# Antibody substitutions against a bacterial XRE-family regulator

The target is the XRE-family HTH domain of a bacterial DNA-binding transcriptional regulator.

Target sequence: MAEVFGKRVREVRHERGWTQEQLAFEAGVKRAYLSEVENGQRNVSLDVVEKLAKALGVGPEALVAE

Starting Fv, with heavy (H:) and light (L:) chains each numbered sequentially: VH: EVQLVESGGGLVQPGGSLRLSCAASGFTYSDRSTHWVRQAPGKGLEWVASIEKIVRQIYYADSVKGRFTISADTSKNTAYLQMNSLRAEDTAVYYCARYKVGEDDQPIQLGYWGQGTLVTVSS VL: DIQMTQSPSSLSASVGDRVTITCRASQSIGSNLAWYQQKPGKAPKLLIYSASNLYSGVPSRFSGSRSGTDFTLTISSLQPEDFATYYCQQNRSPPLTFGQGTKVEIK

Computed backbone of the complex, before any changes:
Amino acid sequence: MAEVFGKRVREVRHERGWTQEQLAFEAGVKRAYLSEVENGQRNVSLDVVEKLAKALGVGPEALVAE
Amino acid sequence: EVQLVESGGGLVQPGGSLRLSCAASGFTYSDRSTHWVRQAPGKGLEWVASIEKIVRQIYYADSVKGRFTISADTSKNTAYLQMNSLRAEDTAVYYCARYKVGEDDQPIQLGYWGQGTLVTVSS
Amino acid sequence: DIQMTQSPSSLSASVGDRVTITCRASQSIGSNLAWYQQKPGKAPKLLIYSASNLYSGVPSRFSGSRSGTDFTLTISSLQPEDFATYYCQQNRSPPLTFGQGTKVEIK
Repeated sequence: MAEVFGKRVREVRHERGWTQEQLAFEAGVKRAYLSEVENGQRNVSLDVVEKLAKALGVGPEALVAE
Repeated sequence: EVQLVESGGGLVQPGGSLRLSCAASGFTYSDRSTHWVRQAPGKGLEWVASIEKIVRQIYYADSVKGRFTISADTSKNTAYLQMNSLRAEDTAVYYCARYKVGEDDQPIQLGYWGQGTLVTVSS
Repeated sequence: DIQMTQSPSSLSASVGDRVTITCRASQSIGSNLAWYQQKPGKAPKLLIYSASNLYSGVPSRFSGSRSGTDFTLTISSLQPEDFATYYCQQNRSPPLTFGQGTKVEIK
């Protein structure tokens, strides 16, 4: 779960051409925390899912869909 | 090595149609965005359209909305730009481009560009 | 939409000069700014990504910096092969707008 979500966030961020620093800034999270999320080292709350989705300009389903 | 090759340009009359292709080779990913950028003779670069395949989003410049359609065939690593109702002001070299994939947290902006294909819209 | 205002539109300089080109974004884009070099008849080539990172293979005389919404490309010692047109582009959000370009001519 955490690994699949983290990989998805990274893929969407890469498709937007953004660095981790930029996504972290837009989502209001620390870059180090985002790095851990992308590497599957953190289970994220729905609040964090919504922050990342909003920053990326997508619906939350884009980050959790397979 | 990694390559992007545009094709499909040519001479067409106003109101006509052309379909451009952007064939990608050497990439191990077929689910990345593709971007079309054009350059009219003697003019600057103008972004035209983008397709983001993972999140299924498509964007167009206002100058081409309703006339151009971007699409992609993931199985062929190819993106397309269908251009309808062409006008003289659409005359340009059309480039396709992709972000370079970083191994770290560093996606690199448009690091891959094709050679361009010329579209001429003239009576 | 985010407008990118690039200046100057052209300049002439001597080999060895320090050259500065600027782009200003109409709103905050963070570091989502790239610089490209284009020579006649060729596709653009990436020079600087994320405002200040030098792309691989690009000579170290090129550098980029940011101050708020103002972005600068600097060539510390202009060389004959730097004759080209330079463009900035933002990738914060579509439309992924380019600046108007700066043509650099060597005296």

Every structure and outcome here is a prediction, and none comes from a measurement.

## H:I54N, H:D105G, L:S93E

H:I54 packs against target E11 and E15, H:D105 forms a salt bridge with target R31, and L:S93 makes no lasting contact. Imagine a mutant with only these three substitutions. How would its affinity compare?

Predicted affinity is lower, so the starting design remains the current lead. H:N54 loses target R8 and E11, and H:G105 trades the salt bridge for a backbone hydrogen bond to target H14. These losses probably outweigh a new bond from H:Q106 to target R13.

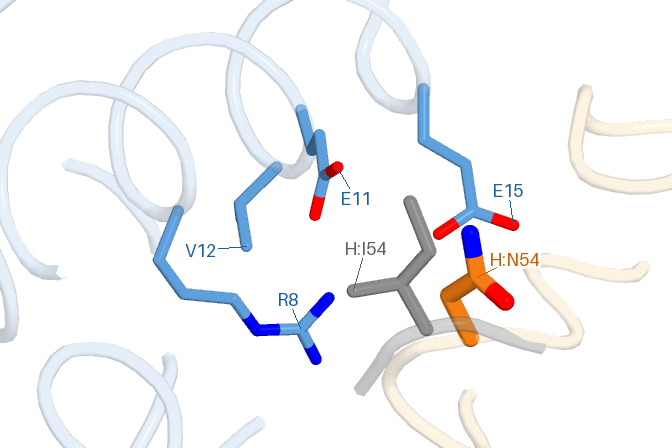
H:I54N near target R8, E11 and E15, with the old side chain gray, the new one orange and target residues blue. These views use one predicted model apiece and draw its polar contacts as dashes; the text goes by what most predictions agree on, which may be fewer bonds.

## H:Y99W, H:D105E, L:N32Y, L:N91M

H:Y99 lies against target E15, R16 and G17, and H:D105 pairs with R31. L:N32 hydrogen-bonds to target Q22, and L:N91 to G17 and W18. Assume all four substitutions are introduced. Is binding predicted to drop?

Yes, sharply. No reliable pose emerges, though three bulkier side chains may crowd the interface.

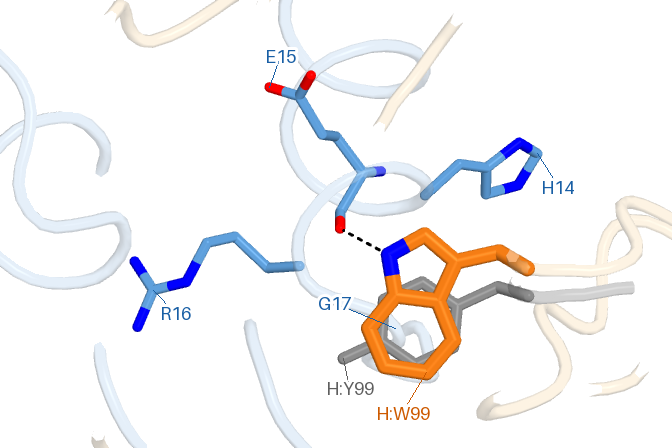
H:Y99W beside target E15, R16 and G17.

## H:S33R, H:Y99S, L:I29R, L:N32Q

H:S33 hydrogen-bonds to the backbone of target E15, which H:Y99 also touches. L:I29 grazes target Q22, and L:N32 bonds to it. True or false: this mutant is a weaker binder.

True, predicted binding is far weaker, and its placement is uncertain. Arginine may not fit the serine's space, while H:Y99S removes an aromatic packing surface.

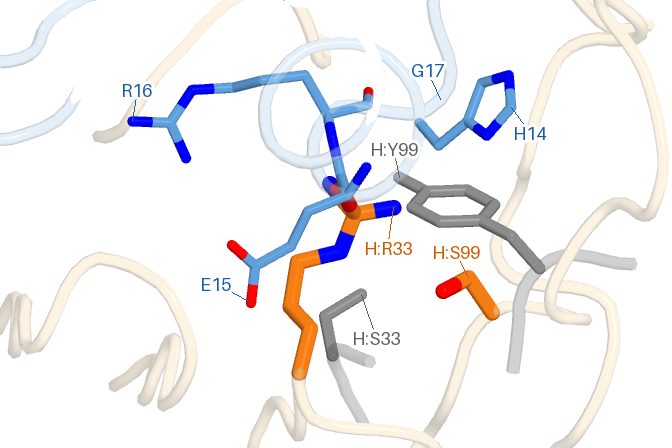
H:S33R and H:Y99S with target H14 through G17.

## H:S33H, H:K53H, H:Y99I

All three original residues contact target E15, H:K53 through its backbone. How does this mutant's affinity compare with the current lead's?

It is predicted to fall short. Without a dependable pose the cause is unclear, but the small serine and the tyrosine ring again disappear together.

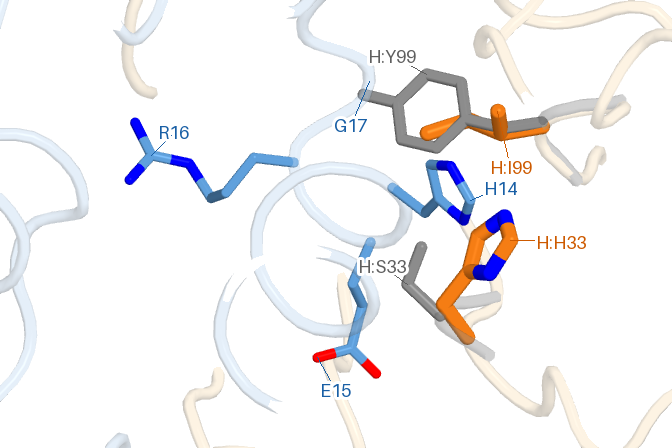
H:Y99I and H:S33H near target E15, R16 and G17.

## L:S31D, L:S50E, L:R92K, L:S93T

L:S31 and L:S50 brush target Q22 and T19 respectively, L:R92 forms a salt bridge with target E26, and L:S93 has no stable partner. Imagine making these four substitutions. Where would affinity land?

Computed affinity is lower, although L:K92 keeps the salt bridge, the L:D31 backbone bonds to target Q22, and L:E50 bonds to T19. L:E50 also sits near target E21, so repulsion between carboxylates may outweigh those gains.

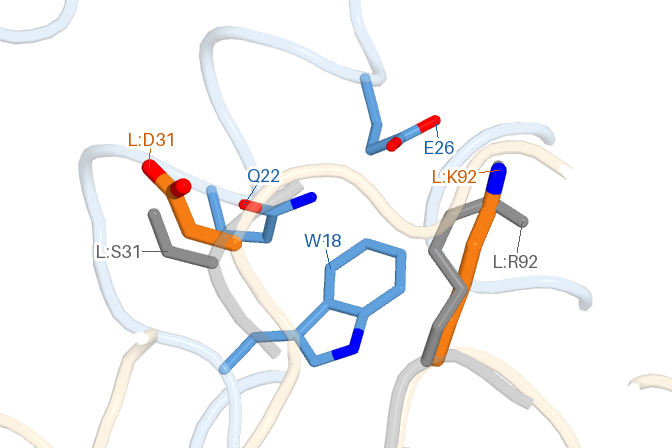
L:R92K and L:S31D with target W18, Q22 and E26.

## H:D105G, L:N32W, L:N91L

H:D105 pairs with target R31, L:N32 with Q22, and the L:N91 side chain with the G17 backbone. Assume all three are replaced. Is binding expected to drop?

Yes, it is predicted to drop, and the bound arrangement is unresolved. Leucine cannot reproduce asparagine's side-chain hydrogen bond, and tryptophan may be too large beside target Q22.

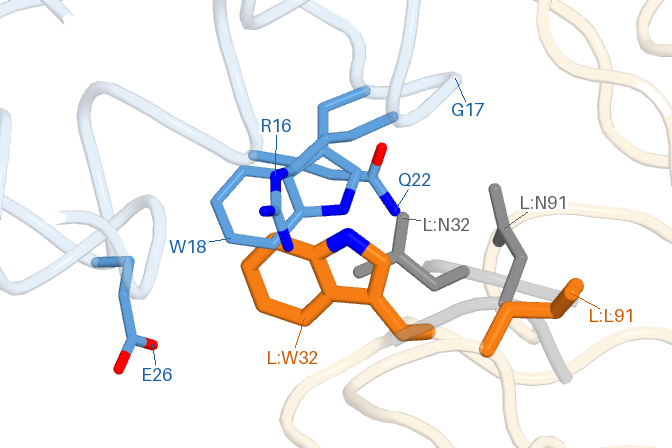
L:N32W and L:N91L near target G17, W18 and Q22.

## H:S33K, L:S50R, L:R92S

H:S33 bonds to target E15, L:S50 skims T19, and L:R92 pairs with E26. True or false: these substitutions weaken binding.

True, the predicted loss is large. The mutant cannot be placed reliably, but crowding at H:33 and removal of the charge facing target E26 are plausible causes.

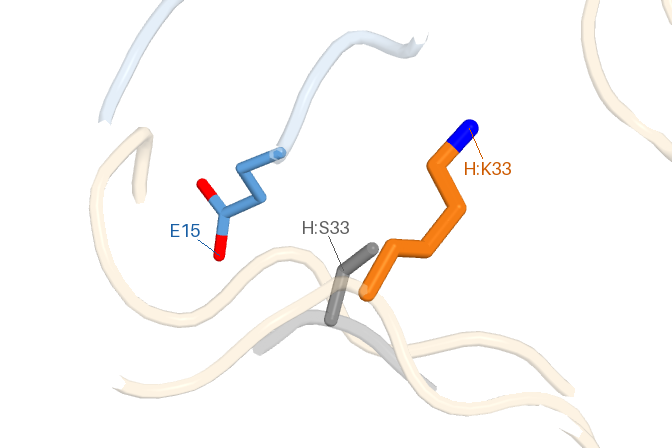
H:S33K beside target E15.

## H:I54L, H:Q57N, L:G30N, L:S93G

H:I54 rests on target E11 and E15, and H:Q57 bonds to the G57 backbone. L:G30 hardly reaches target Q22, and L:S93 lacks a steady contact. How does this mutant measure up?

It outperforms the current lead in predicted affinity, and all four substitutions carry forward. H:L54 packs along target R8, E11 and V12, H:N57 keeps the G57 bond, and L:N30 meets target F25. Leucine's branching may suit the helix better, though no substitution is tested alone.

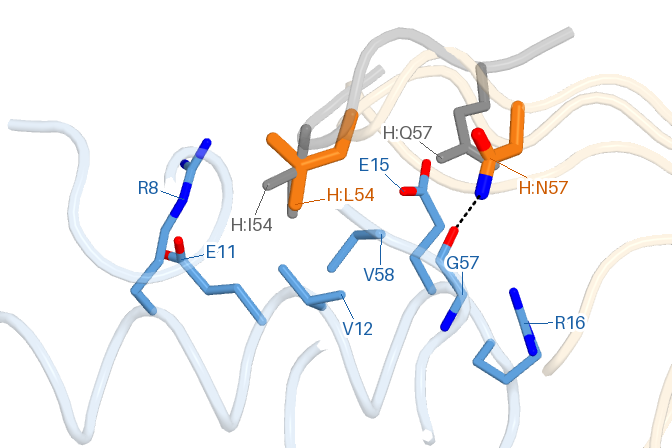
H:I54L and H:Q57N with target R8, E11, V12 and G57.

## H:D31A, H:D105N, L:N30D, L:N32H

In the current lead, H:D31 grazes target E15 and the H:D105 backbone bonds to target H14. L:N30 and L:N32 rest on target F25 and Q22 respectively. Imagine all four replaced. How would affinity compare?

It is predicted to be lower. L:H32 gains hydrogen bonds to target W18 and E26, but L:R92 loses its W18 bond and E26 packing, and H:N57 loses its bond to target G57. Histidine may be displacing useful contacts as it makes its own.

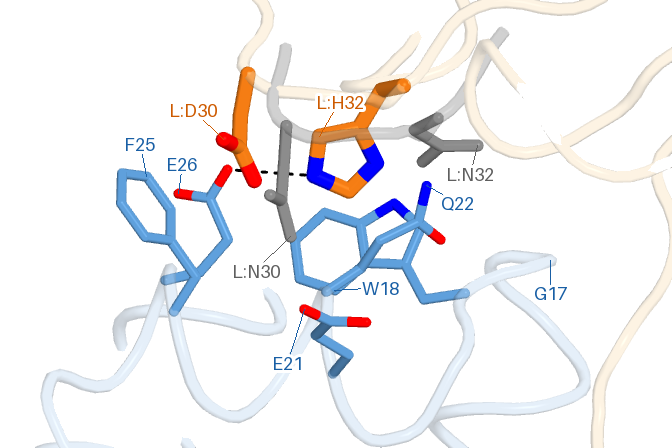
L:N32H and L:N30D near target W18, Q22, F25 and E26.

## H:S33F, L:N32D, L:N91G, L:R92S

The original residues engage target E15 (H:S33), Q22 (L:N32), G17 (L:N91) and E26 (L:R92). Assume these substitutions are made together. Does predicted binding fall?

Yes, steeply, and no trustworthy pose remains. Glycine and serine cannot preserve the side-chain bond to target G17 and the salt bridge to E26, and phenylalanine probably overfills H:33.

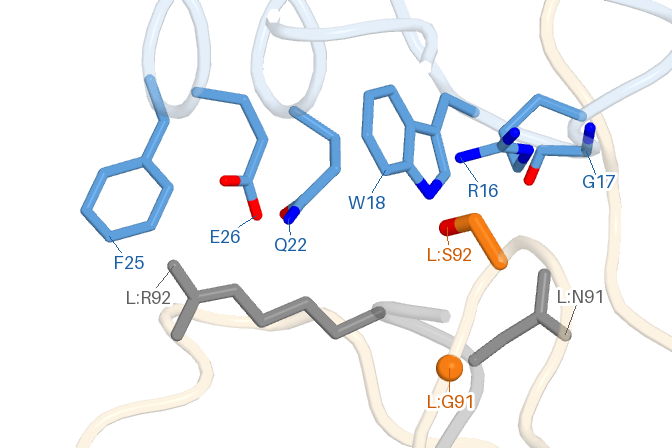
L:R92S and L:N91G overlaid on the current lead's pose, near target G17, W18 and E26.

## H:R32K, H:K53I, L:P94F

H:R32 brushes target E15, H:K53 bonds to it through the binder backbone, and L:P94 has no persistent contact. True or false: this mutant binds more weakly.

False, it is predicted to bind more strongly and becomes the current lead. Both heavy-chain contacts persist, and L:F94 now lies against target R16, although L:R92 loses its backbone bond to W18. Aromatic rings pack well against arginine, making L:F94 a likely, though unisolated, contributor.

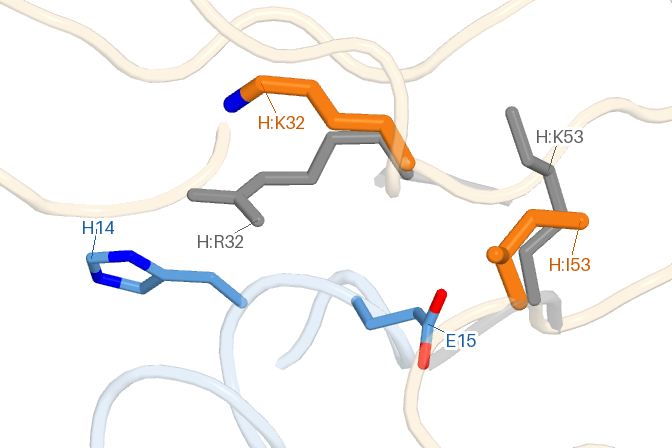
H:K53I and H:R32K beside target H14 and E15.

## H:L54F, H:Y99N, H:V101A, L:R92E

H:L54 covers target R8, E11 and V12, H:Y99 covers R16 and G17, H:V101 touches target H14, and L:R92 pairs with E26. How does this mutant compare with the current lead?

Its predicted affinity falls far short, and its pose is uncertain. L:E92 would presumably repel target E26, while the other substitutions reshape established packing surfaces.

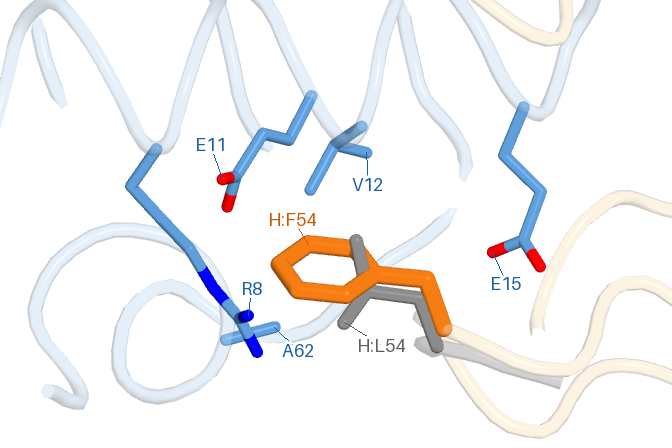
H:L54F overlaid on the current lead's pose, near target R8, V12 and A62.

## H:Q106N, L:N32V, L:R92V

H:Q106 bonds to the backbone of target Q20, L:N32 packs against Q22, and L:R92 pairs with E26. Imagine only these changes. What happens to affinity?

Modelled affinity is lower. H:N106 adds contacts with target R13 and T19, and L:V32 still meets Q22, but L:V92 scarcely reaches the target. The missing salt bridge is the likeliest cost.

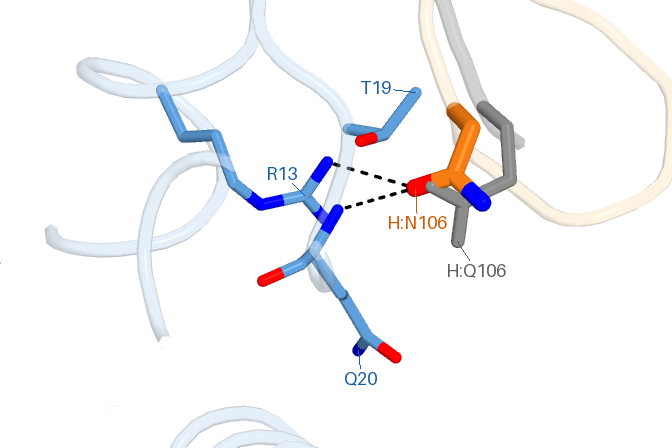
H:Q106N with target R13, T19 and Q20.

## H:S33N, H:L54G, L:I29K

H:S33 bonds to target E15, H:L54 lies along R8, E11 and V12, and L:I29 skims Q22. Assume all three substitutions are introduced. Is binding predicted to drop?

Yes, by a large margin. H:N33 loses the hydrogen bond, and H:G54 keeps only its backbone bond to target E15. New light-chain contacts, including L:K29 against target F25, apparently cannot compensate.

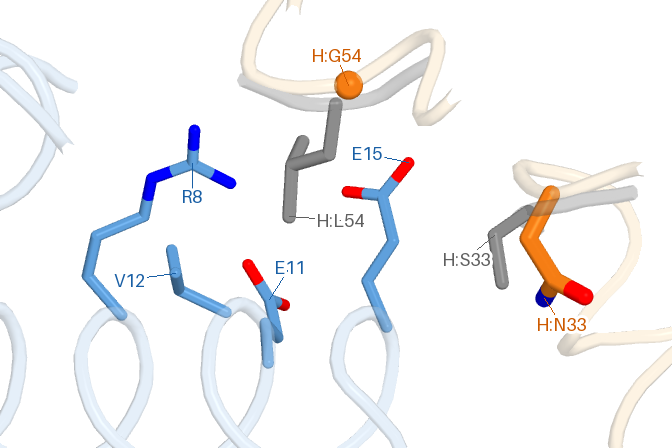
H:L54G and H:S33N near target R8, E11, V12 and E15.

## H:D31S, H:Q106D, L:N32A

H:D31 grazes target E15, H:Q106 bonds to the Q20 backbone, and L:N32 rests on Q22. True or false: these substitutions make a weaker binder.

False, predicted binding strengthens, and all three are kept. H:D106 retains the target Q20 bond, packs against T19 and forms a salt bridge with R13. H:S31 bonds to the backbone of target H14, and L:A32 still meets Q22. Adding an acid near target R13 while removing one near E15 plausibly improves the charge match.

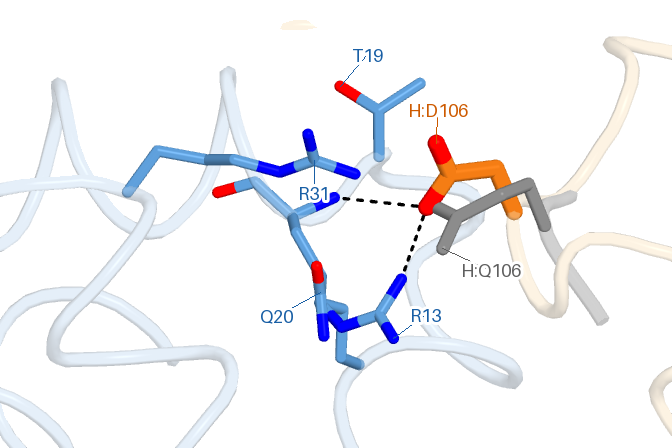
H:Q106D with target R13, T19, Q20 and R31.

## The resulting design

The best design carries H:D31S, H:R32K, H:K53I, H:I54L, H:Q57N, H:Q106D, L:G30N, L:N32A, L:S93G and L:P94F. Its predicted binding is far better than the starting antibody's.

Final sequence: VH: EVQLVESGGGLVQPGGSLRLSCAASGFTYSSKSTHWVRQAPGKGLEWVASIEILVRNIYYADSVKGRFTISADTSKNTAYLQMNSLRAEDTAVYYCARYKVGEDDDPIQLGYWGQGTLVTVSS VL: DIQMTQSPSSLSASVGDRVTITCRASQSINSALAWYQQKPGKAPKLLIYSASNLYSGVPSRFSGSRSGTDFTLTISSLQPEDFATYYCQQNRGFPLTFGQGTKVEIK

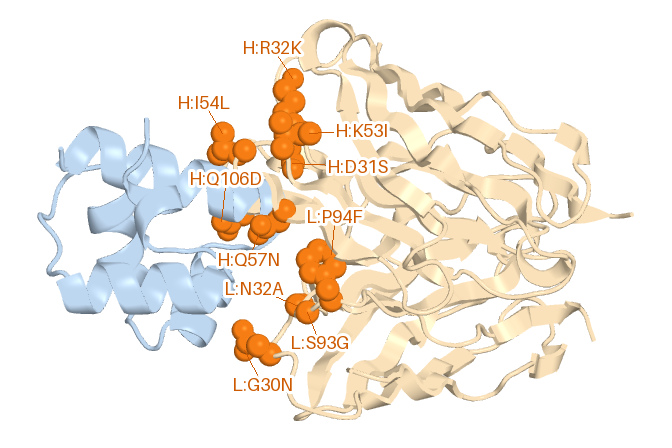
The final complex, with the target pale blue, the binder pale orange and side chains that differ from the start as orange spheres.

## What this target wants from a binder

The predictions favor a close fit around target H14 through W18. Heavy-chain backbone groups hydrogen-bond to target E15, supported by a small serine at H:33, tyrosine at H:99 over R16 and G17, and asparagine at L:91 bonding to the G17 backbone. Leucine at H:54 and valine at H:55 supply aliphatic packing around target V12.

They also favor matched charges: H:E52 with target R16, H:D105 with R10, H:D106 with R13, and L:R92 with E26. An aromatic ring at L:94, asparagine at L:30 and alanine at L:32 accompany predicted gains.

The predictions argue against enlarging H:S33, replacing H:Y99, L:N91 or L:R92, stripping the packing from H:54, putting a ring at L:32, or placing an acid beside target E21. Because every mutant combines substitutions, these preferences for individual positions remain inferences.